# A minibinder interface with anti-sigma F factor

The target is anti-sigma F factor from Clostridium kluyveri.

Target sequence: MYDNSMKIEFISKSQNESFARVSVAAFVSQLDPTLDELTDVKTAVSEAVTNSIIHGYENKEGIVKIEASIKGRELILIVEDNGIGIENIDMAMQPLYTSKPELERSGMGFTVMETFMDSLQVESEKNKGTRLIMKKVFNSLS

Starting binder sequence: MMYVEEKDGRFIVHLAYKGDEFVGEVSERDAKYFRIMIRVLEKNRGLADEYFRLLRENPSLSVTANFQILMRRNKPEVAAGMRAELRAQ

This is the structural model for those sequences.
């Protein structure tokens, strides 16, 4: 059972990336995060939502869903789309050996999420969307 | 000298350190992280040594791919450096 949670959903328009980022930041503020901790979460949300808008839905409109849950000092952040999904998750998570930017459409996004959050789990199947599950423990007590 | 060149909608990363030079094209989205990483490497010789070692050892990998390896192998130090530079913006 979570101590608190919230859910938002929005259509996959680029201007909603900032709405998502601000909304999650406002929610996690109840943990009194340091500026560093807040920056980490905002950066991760930005990358996750951009991934759904650009890669998941491409030329189509769809729904991006975000669930943020708190238990103790841990945030569990889930970002979900019903887009085209990821055919080969292992390949998408591995460094690319080409310098062509179009082949690096996932780019550094997953790596950035992994870097700033404590963990990232990717659940996806081709044509069934993508679910990103991220966790972070906040250590901002004084 | 390290920097990101923006020309005709393309983003070219120029990486030079201790006599090594590397150039790579990156996406617009990744260019912002390269600008941040360059500032991190300028302030952290250990990370710079490691990144350029990766570039030399993995010539078939893109500059982005080698940066991802650096981040994964040096997560606490890279995260701290990038976080500091992100906040300075």
């Amino acid at each position: 059972m979570y101590d608190n949670s919230m859910k938002i959903e929005f259509i996959s328009k680029s201007q909603n990336e900032s709405f998502a980022r601000v909304s999650v930041a406002a929610f996690v503020s109840q943990l009194d995060p340091t500026l560093d901790e807040l920056t980490d979460v905002k950066t991760a949300v930005s990358e996750a939502v951009t991934n759904s808008i650009i890669h998941g839905y491409e030329n189509k409109e769809g729904i991006v869903k975000i669930e943020a849950s708190i238990k103790g000092r841990e945030l569990i952040l889930i970002v979900e789309d019903n887009g085209i999904g990821i055919e080969n998750i292992d390949m998408a998570m591995q460094p690319l050996y080409t310098s062509k930017p179009e082949l690096e459409r996932s780019g550094m996004g997953f790596t950035v999420m992994e870097t700033f959050m404590d963990s990232l789990q990717v659940e996806s199947e081709k044509n069934k969307g993508t679910r990103l599950i991220m966790k972070k423990v906040f250590n901002s007590l004084s | 000298m390290m920097y990101v060149e923006e020309k005709d909608g393309r983003f070219i990363v120029h990486l030079a350190y201790k006599g090594d030079e590397f150039v790579g094209e990156v996406s617009e989205r990744d260019a912002k992280y390269f600008r941040i990483m360059i500032r991190v490497l300028e302030k952290n010789r250990g990370l710079a040594d490691e990144y350029f070692r990766l570039l030399r050892e993995n010539p078939s990998l893109s500059v982005t791919a080698n940066f991802q390896i650096l981040m994964r192998r040096n997560k606490p130090e890279v995260a701290a450096g990038m976080r500091a530079e992100l906040r300075a913006q």

All structures and binding outcomes here are computed, not measured.

## Binder helices 1 and 3

Variant 1 combines the binder mutations p.Arg29Asn, p.Thr64Ile and p.Phe67Met, which together are predicted to be helpful. Asn29 gives up arginine's salt bridge to target Glu47 and its contacts with target Thr50 and His55. Ile64 replaces threonine against target Met108, plausibly a better nonpolar match, while Met67 only grazes that methionine, where phenylalanine rests firmly. No single mutation can take the credit, and all three enter the reference, the best design so far.

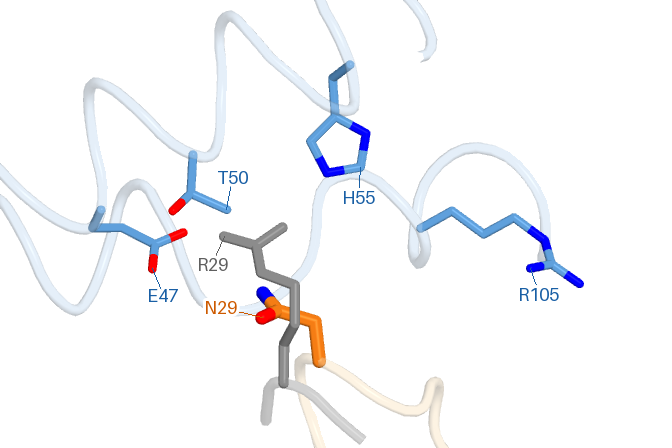
Binder p.Arg29Asn is shown near target Glu47, Thr50 and His55, with the old side chain gray, the new one orange and target residues blue. These views use one predicted model apiece and draw its polar contacts as dashes; a bond that most other predictions lack is treated as absent in the text.

## The binder loop and helix 4

Variant 2 pairs p.Ser62Lys with p.Arg83Asn and is predicted to be very harmful. In the reference, binder Ser62 brushes target Thr98, and binder Arg83 forms a salt bridge with target Asp40. Losing that charge pair may matter, but the variant cannot be placed reliably on the target, so the cause is uncertain. The reference stands.

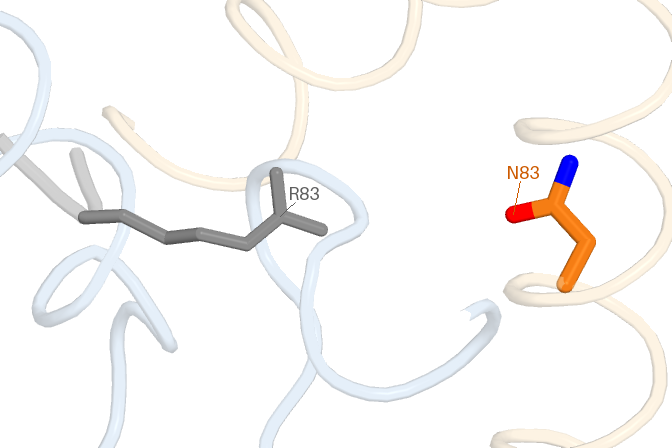
Binder p.Arg83Asn is shown with the old binder laid onto the new pose and no target residue close enough to draw.

In variant 3, p.Lys32Arg, p.Ser60Glu and p.Arg87Leu are predicted to be harmless but bring no gain. Arg32 gains a salt bridge to target Glu47, and Glu60 leans on target Tyr97. Leu87 stays against target Leu35 but loses the bridge to target Asp36. These changes may offset one another, and none is kept.

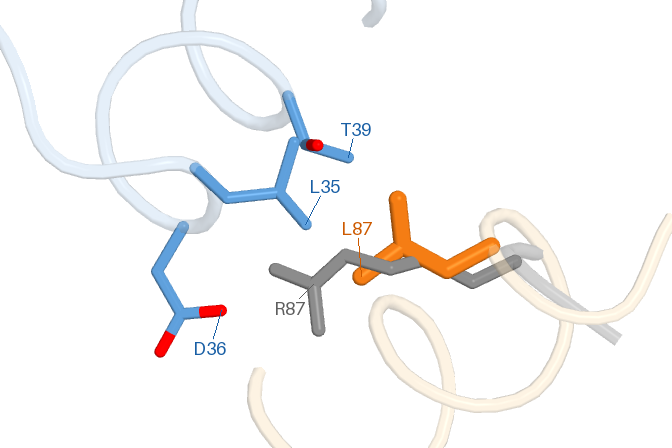
Binder p.Arg87Leu appears beside target Leu35, Asp36 and Thr39.

## Around target Gly107 and Met108

Variant 4 introduces p.Ser62Thr and p.Gln68Lys, a pair predicted to be slightly helpful. Where serine makes only glancing contact, Thr62 lies along target Leu96, Tyr97 and Thr98, with a hydrogen bond between its backbone and the leucine's. Lys68 preserves glutamine's hydrogen bond to the target Gly107 backbone and trades one to target Thr111 for a salt bridge with target Glu104. Either loop packing or charge pairing could explain the small gain. Both mutations join the reference.

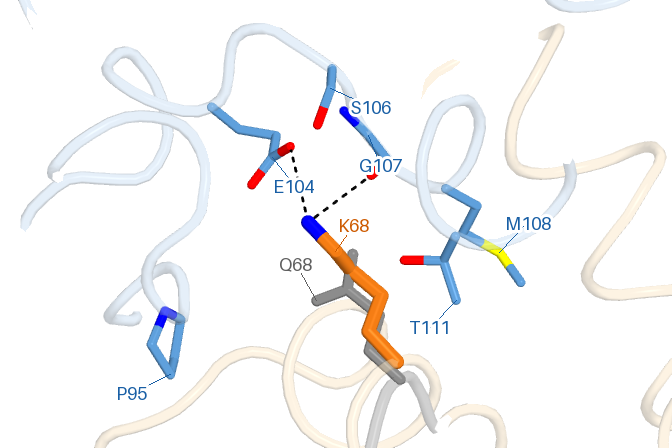
Binder p.Gln68Lys is shown among target Glu104, Gly107, Met108 and Thr111.

With p.Asp30Leu and p.Lys32Gly, variant 5 is predicted to be very harmful. Leu30 still meets target Gly107 and Met108, but it cannot accept the hydrogen bond that aspartate receives from the latter's backbone. Binder Lys32 has only a faint contact with target Ser46 to lose, although glycine may destabilize helix 1. The pair is set aside.

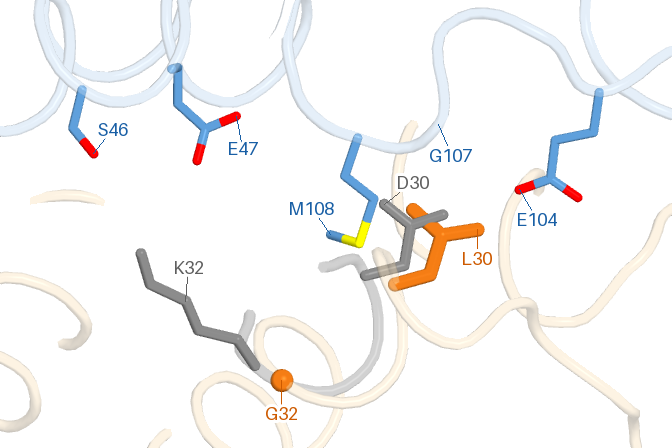
Binder p.Asp30Leu and p.Lys32Gly appear with target Ser46, Glu47, Gly107 and Met108.

Variant 6 carries p.Asp30Tyr, p.Pro59Thr and p.Met82Asn, and the set is predicted to be severely harmful. It replaces the aspartate bonded to the target Met108 backbone, a loop proline skimming target Thr98, and the methionine resting on target Phe116. Lost hydrogen bonding, loop rigidity or nonpolar contact could each contribute, but no dependable bound structure emerges to distinguish them. The reference is unchanged.

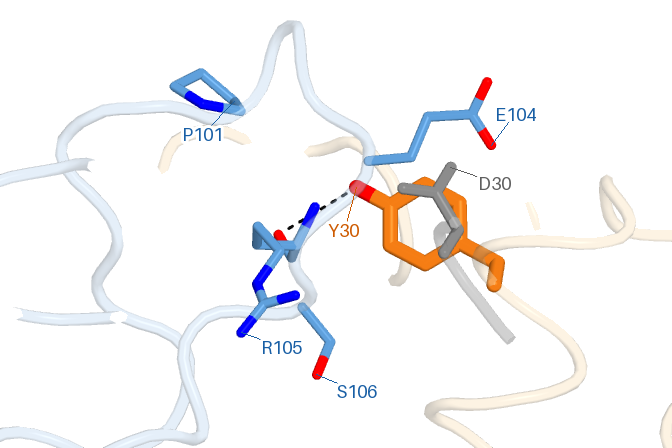
Binder p.Asp30Tyr is shown near target Pro101, Glu104, Arg105 and Ser106, with the old binder laid onto the new pose.

The mutations of variant 7, p.Lys68Leu and p.Ala79Ile, are predicted to be strongly harmful. Leu68 finds contacts with target Leu96, Met108 and Thr111, but forfeits lysine's salt bridge to target Glu104 and hydrogen bond to target Gly107. In helix 4, Ile79 meets target Thr115 instead of alanine's partner, target Phe116. The cost may come from missing polar bonds, added bulk or both, and neither mutation is retained.

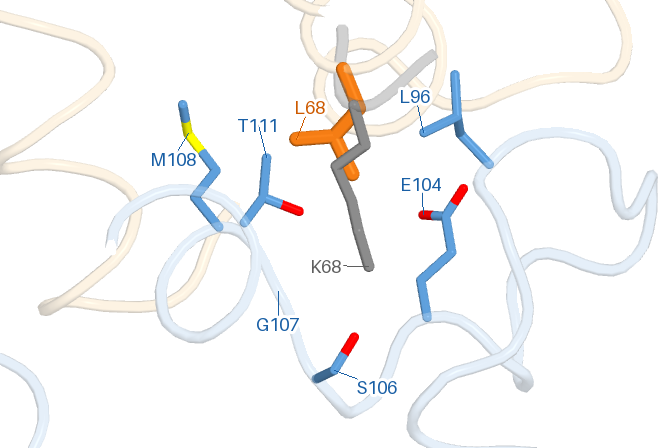
Binder p.Lys68Leu appears among target Leu96, Glu104, Gly107 and Thr111.

Variant 8 makes p.Tyr33Asn and p.Thr62Ser, which are predicted to be slightly helpful. Asn33 keeps tyrosine's hydrogen bond to target Glu47 and its contact with target Met108. It no longer reaches target Val112, which binder Met71 now touches. Ser62, the starting residue, sits more loosely on the target loop than threonine. A compact polar group seems sufficient at position 33, though the contacts do not clearly explain the gain. This variant becomes the reference.

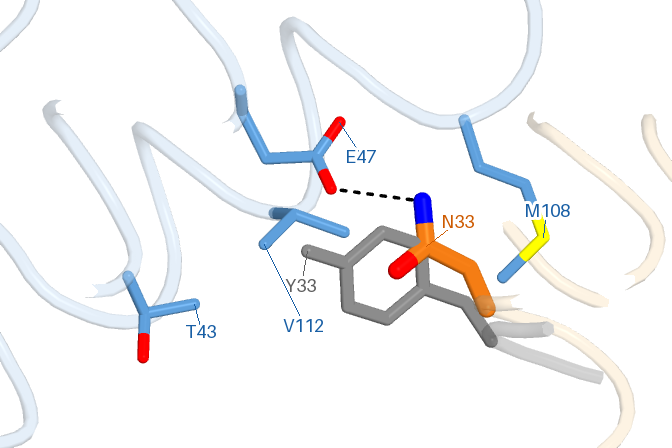
Binder p.Tyr33Asn is shown with target Thr43, Glu47, Met108 and Val112.

## Along binder helix 4

Variant 9 combines p.Asn33Thr, p.Arg83His and p.Arg87Asn and is predicted to be harmful. Thr33 loses the hydrogen bond to target Glu47. His83 and Asn87 offer hydrogen bonds in place of the arginines' salt bridges to target Asp40 and Asp36. That acidic patch plausibly prefers positive charge, although the change at position 33 may share the blame. The reference stays.

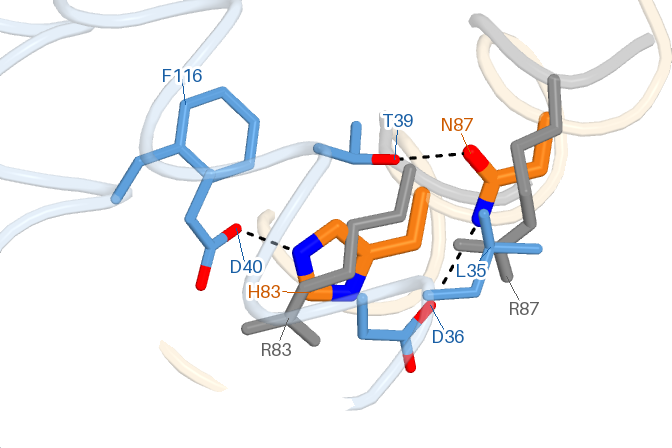
Binder p.Arg83His and p.Arg87Asn appear opposite target Leu35, Asp36, Thr39 and Asp40.

For variant 10, p.Lys75Leu and p.Ala79Ile are predicted to be very harmful. Binder Lys75 donates hydrogen bonds to the backbone of target Glu114 and Met117, at the end of a helix where exposed carbonyls suit a positive group. Leucine cannot do this and scarcely reaches target Thr115. Ile79 again shifts contact from target Phe116 to Thr115. Both variants containing it also remove a bonded lysine, so its own effect is unresolved. Neither mutation is kept.

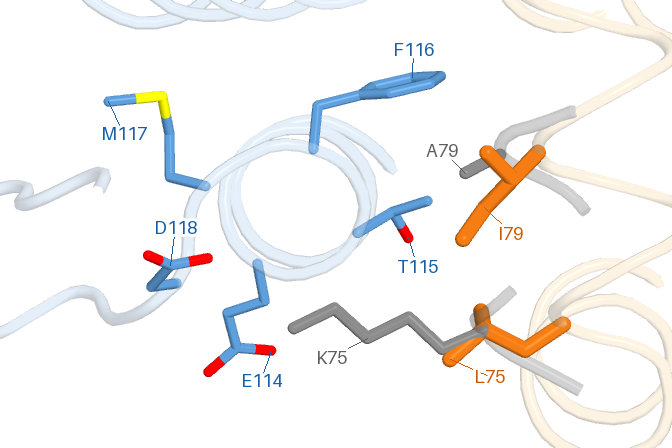
Binder p.Lys75Leu and p.Ala79Ile are shown beside target Glu114, Thr115, Phe116 and Met117.

Variant 11, with p.Leu61Tyr and p.Arg87Leu, is predicted to be harmless, about level with the reference. Tyr61 maintains leucine's contact with target Tyr97 and extends to target Ser99. Leu87 exchanges the bridge to target Asp36 for nonpolar contact with target Leu35. As in variant 3, the charge at position 87 appears replaceable, but the variant is not adopted.

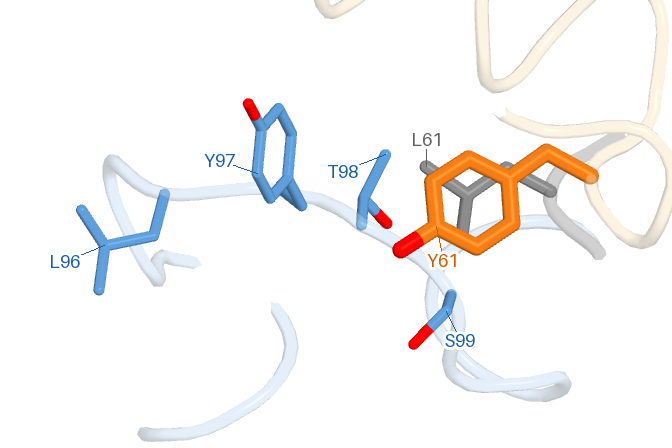
Binder p.Leu61Tyr appears along target Leu96, Tyr97, Thr98 and Ser99.

## Binder helix 3 and the preceding loop

Together, p.Ile64Phe, p.Ile69Gln and p.Ala79Gln in variant 12 are predicted to be harmful. Phe64 touches the same target residues as isoleucine: Glu104, Gly107 and Met108. Gln69 lets go of target Pro95, while Gln79 keeps target Phe116 and adds a hydrogen bond to the target Thr115 backbone. Binder Ala65 also leaves the proline, so reduced nonpolar cover there is a possible cause. The reference holds.

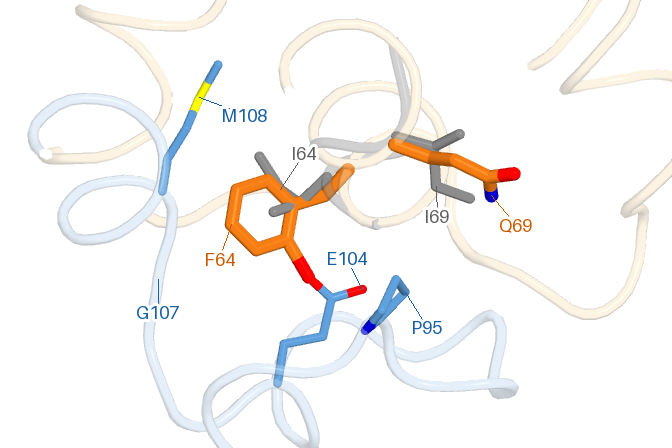
Binder p.Ile64Phe and p.Ile69Gln are shown with target Pro95, Glu104, Gly107 and Met108.

Variant 13 brings p.Ser60Lys, p.Ile64Thr and p.Leu86Ile, a combination predicted to be essentially neutral. Lys60 turns a light touch on target Thr98 into hydrogen bonds, using its backbone rather than its charge. Thr64 retains target Gly107 and Met108 but drops target Glu104, and Ile86 adds target Thr39 to the existing contact with target Thr43. Similarly sized replacements at positions 64 and 86 seem tolerated here, but nothing is carried forward.

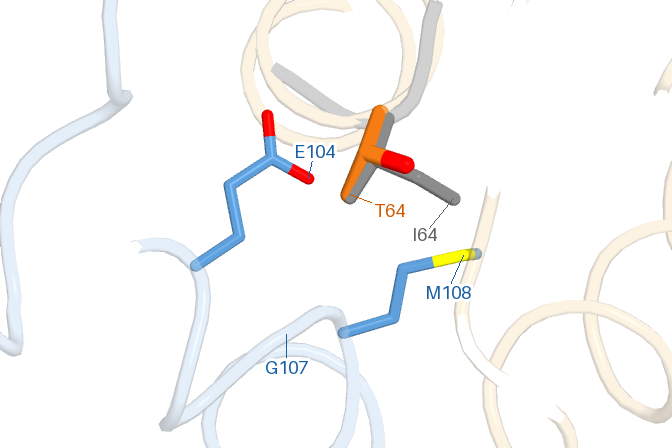
Binder p.Ile64Thr appears beside target Glu104, Gly107 and Met108.

## Binder helix 1 and the surrounding contacts

In variant 14, p.Phe34Val and p.Ser60Tyr are predicted to be slightly harmful. Valine, like phenylalanine, only skims target Met108, while Tyr60 gains a hydrogen bond from its backbone to target Thr98. These contacts do not explain the small decline, although elsewhere binder Leu61 moves from target Tyr97 to Leu96. The reference remains.

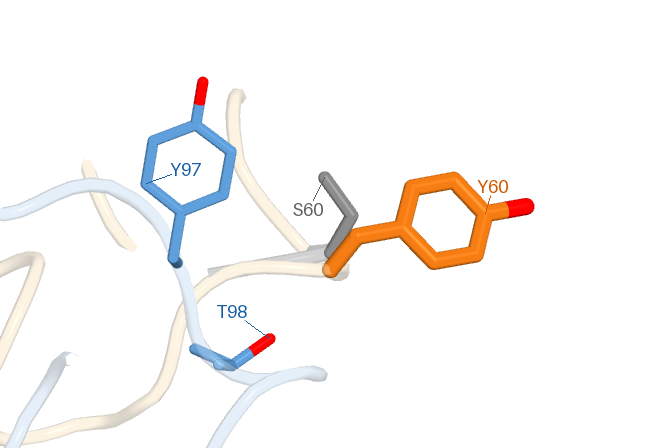
Binder p.Ser60Tyr is shown next to target Tyr97 and Thr98.

Variant 15 couples p.Phe34Ile with p.Arg83His and is predicted to be harmful. Ile34 makes fuller contact with target Met108 than phenylalanine does. His83 reaches target Phe116 but replaces the salt bridge to target Asp40 with a hydrogen bond. Every variant lacking binder Arg83 fares worse, which suggests that its charge matters, though it never changes alone. Both mutations are dropped.

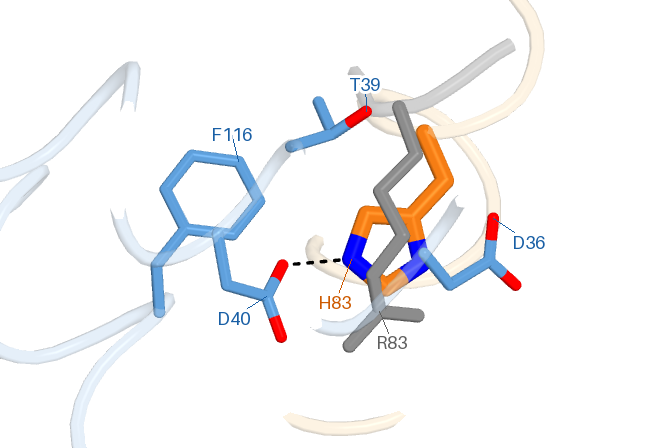
Binder p.Arg83His appears with target Asp36, Thr39, Asp40 and Phe116.

The pair in variant 16, p.Asn29Arg and p.Arg87Leu, is predicted to be mildly harmful. Arg29 exchanges asparagine's contact with target Ile54 for the starting salt bridge to target Glu47 and hydrogen bond to target His55. Leu87 once more trades target Asp36 for Leu35. Since Leu87 also occurs in two neutral variants, the arginine may be responsible, perhaps because fixing a long, charged side chain costs more than its bonds repay. The reference is retained.

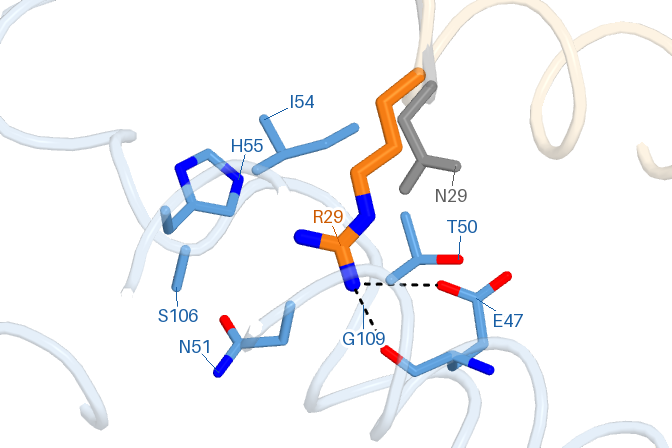
Binder p.Asn29Arg is shown among target Glu47, Thr50, Ile54 and His55.

Variant 17 contains p.Ala65Tyr, p.Ile69Ala and p.Leu86Gln, which are predicted to be harmful. Tyr65 meets only target Pro95, just as alanine does, while the shortened Ala69 no longer holds that proline. Gln86 makes marginal contact with target Thr39 and Thr43, whereas leucine rests against the latter. As in variant 12, lost nonpolar packing is a plausible cause, and the set is discarded.

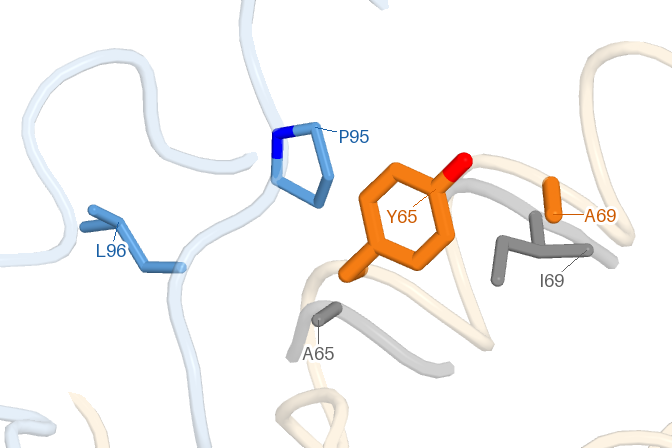
Binder p.Ala65Tyr and p.Ile69Ala appear beside target Pro95 and Leu96.

With p.Asn33His and p.Ser60Asn, variant 18 is predicted to be harmless but no better. His33 preserves the hydrogen bond to target Glu47 and the contact with target Met108, and also reaches target Val112. Asn60, like serine, only brushes the target loop. Histidine appears able to do asparagine's job at position 33, and the reference does not change.

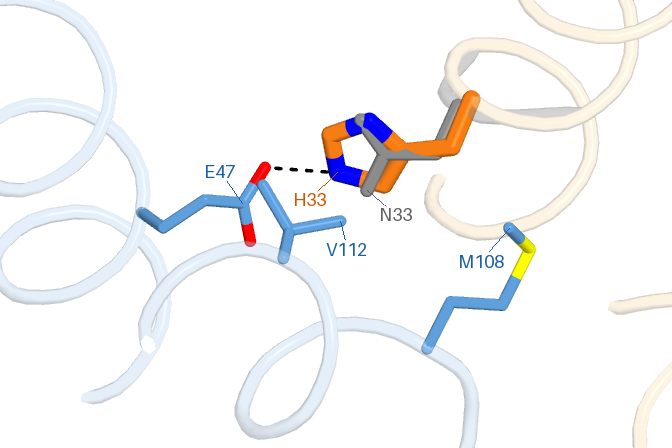
Binder p.Asn33His is shown with target Glu47, Met108 and Val112.

## The whole interface

The best design is variant 8, predicted to be far better than the start, with a confidently modelled interface. It carries p.Arg29Asn, p.Tyr33Asn, p.Thr64Ile, p.Phe67Met and p.Gln68Lys, while position 62 has returned to serine.

Final binder sequence: MMYVEEKDGRFIVHLAYKGDEFVGEVSENDAKNFRIMIRVLEKNRGLADEYFRLLRENPSLSVIANMKILMRRNKPEVAAGMRAELRAQ

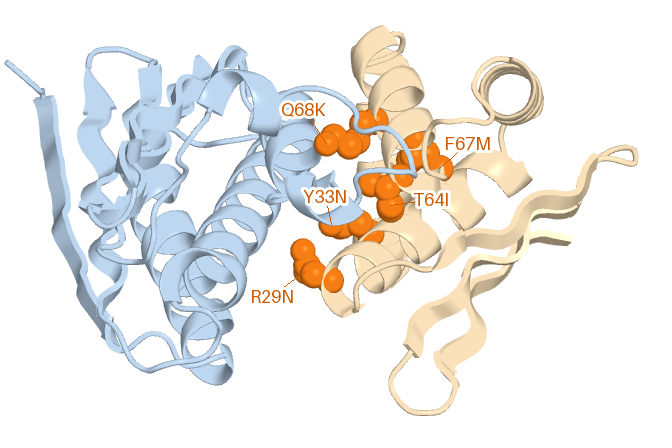
The final complex shows the target in pale blue and the binder in pale orange, with side chains that differ from the start as orange spheres.

The predictions favor nonpolar side chains at three places: binder Ile64 and Met71 around target Met108, binder Ala65 and Ile69 on target Pro95, and binder Ala79 and Met82 on target Phe116. Polar groups complete the fit. Binder Asp30, Lys68, Arg72 and Lys75 bond to the target backbone, asparagine or histidine at position 33 bonds to target Glu47, and binder Arg83 pairs with target Asp40.

Because mutations always come in groups, preferences at single positions remain inferences. Binder positions 60, 61 and 87 appear fairly tolerant, and the extra bonds of arginine at position 29 bring no evident benefit. The predictions disfavor designs that replace Asp30, Lys68 or Lys75 with hydrophobic residues, neutralize Arg83, enlarge Ala79 or remove Ile69. They favor keeping the bonds to the target backbone, with closely fitting nonpolar side chains beside them.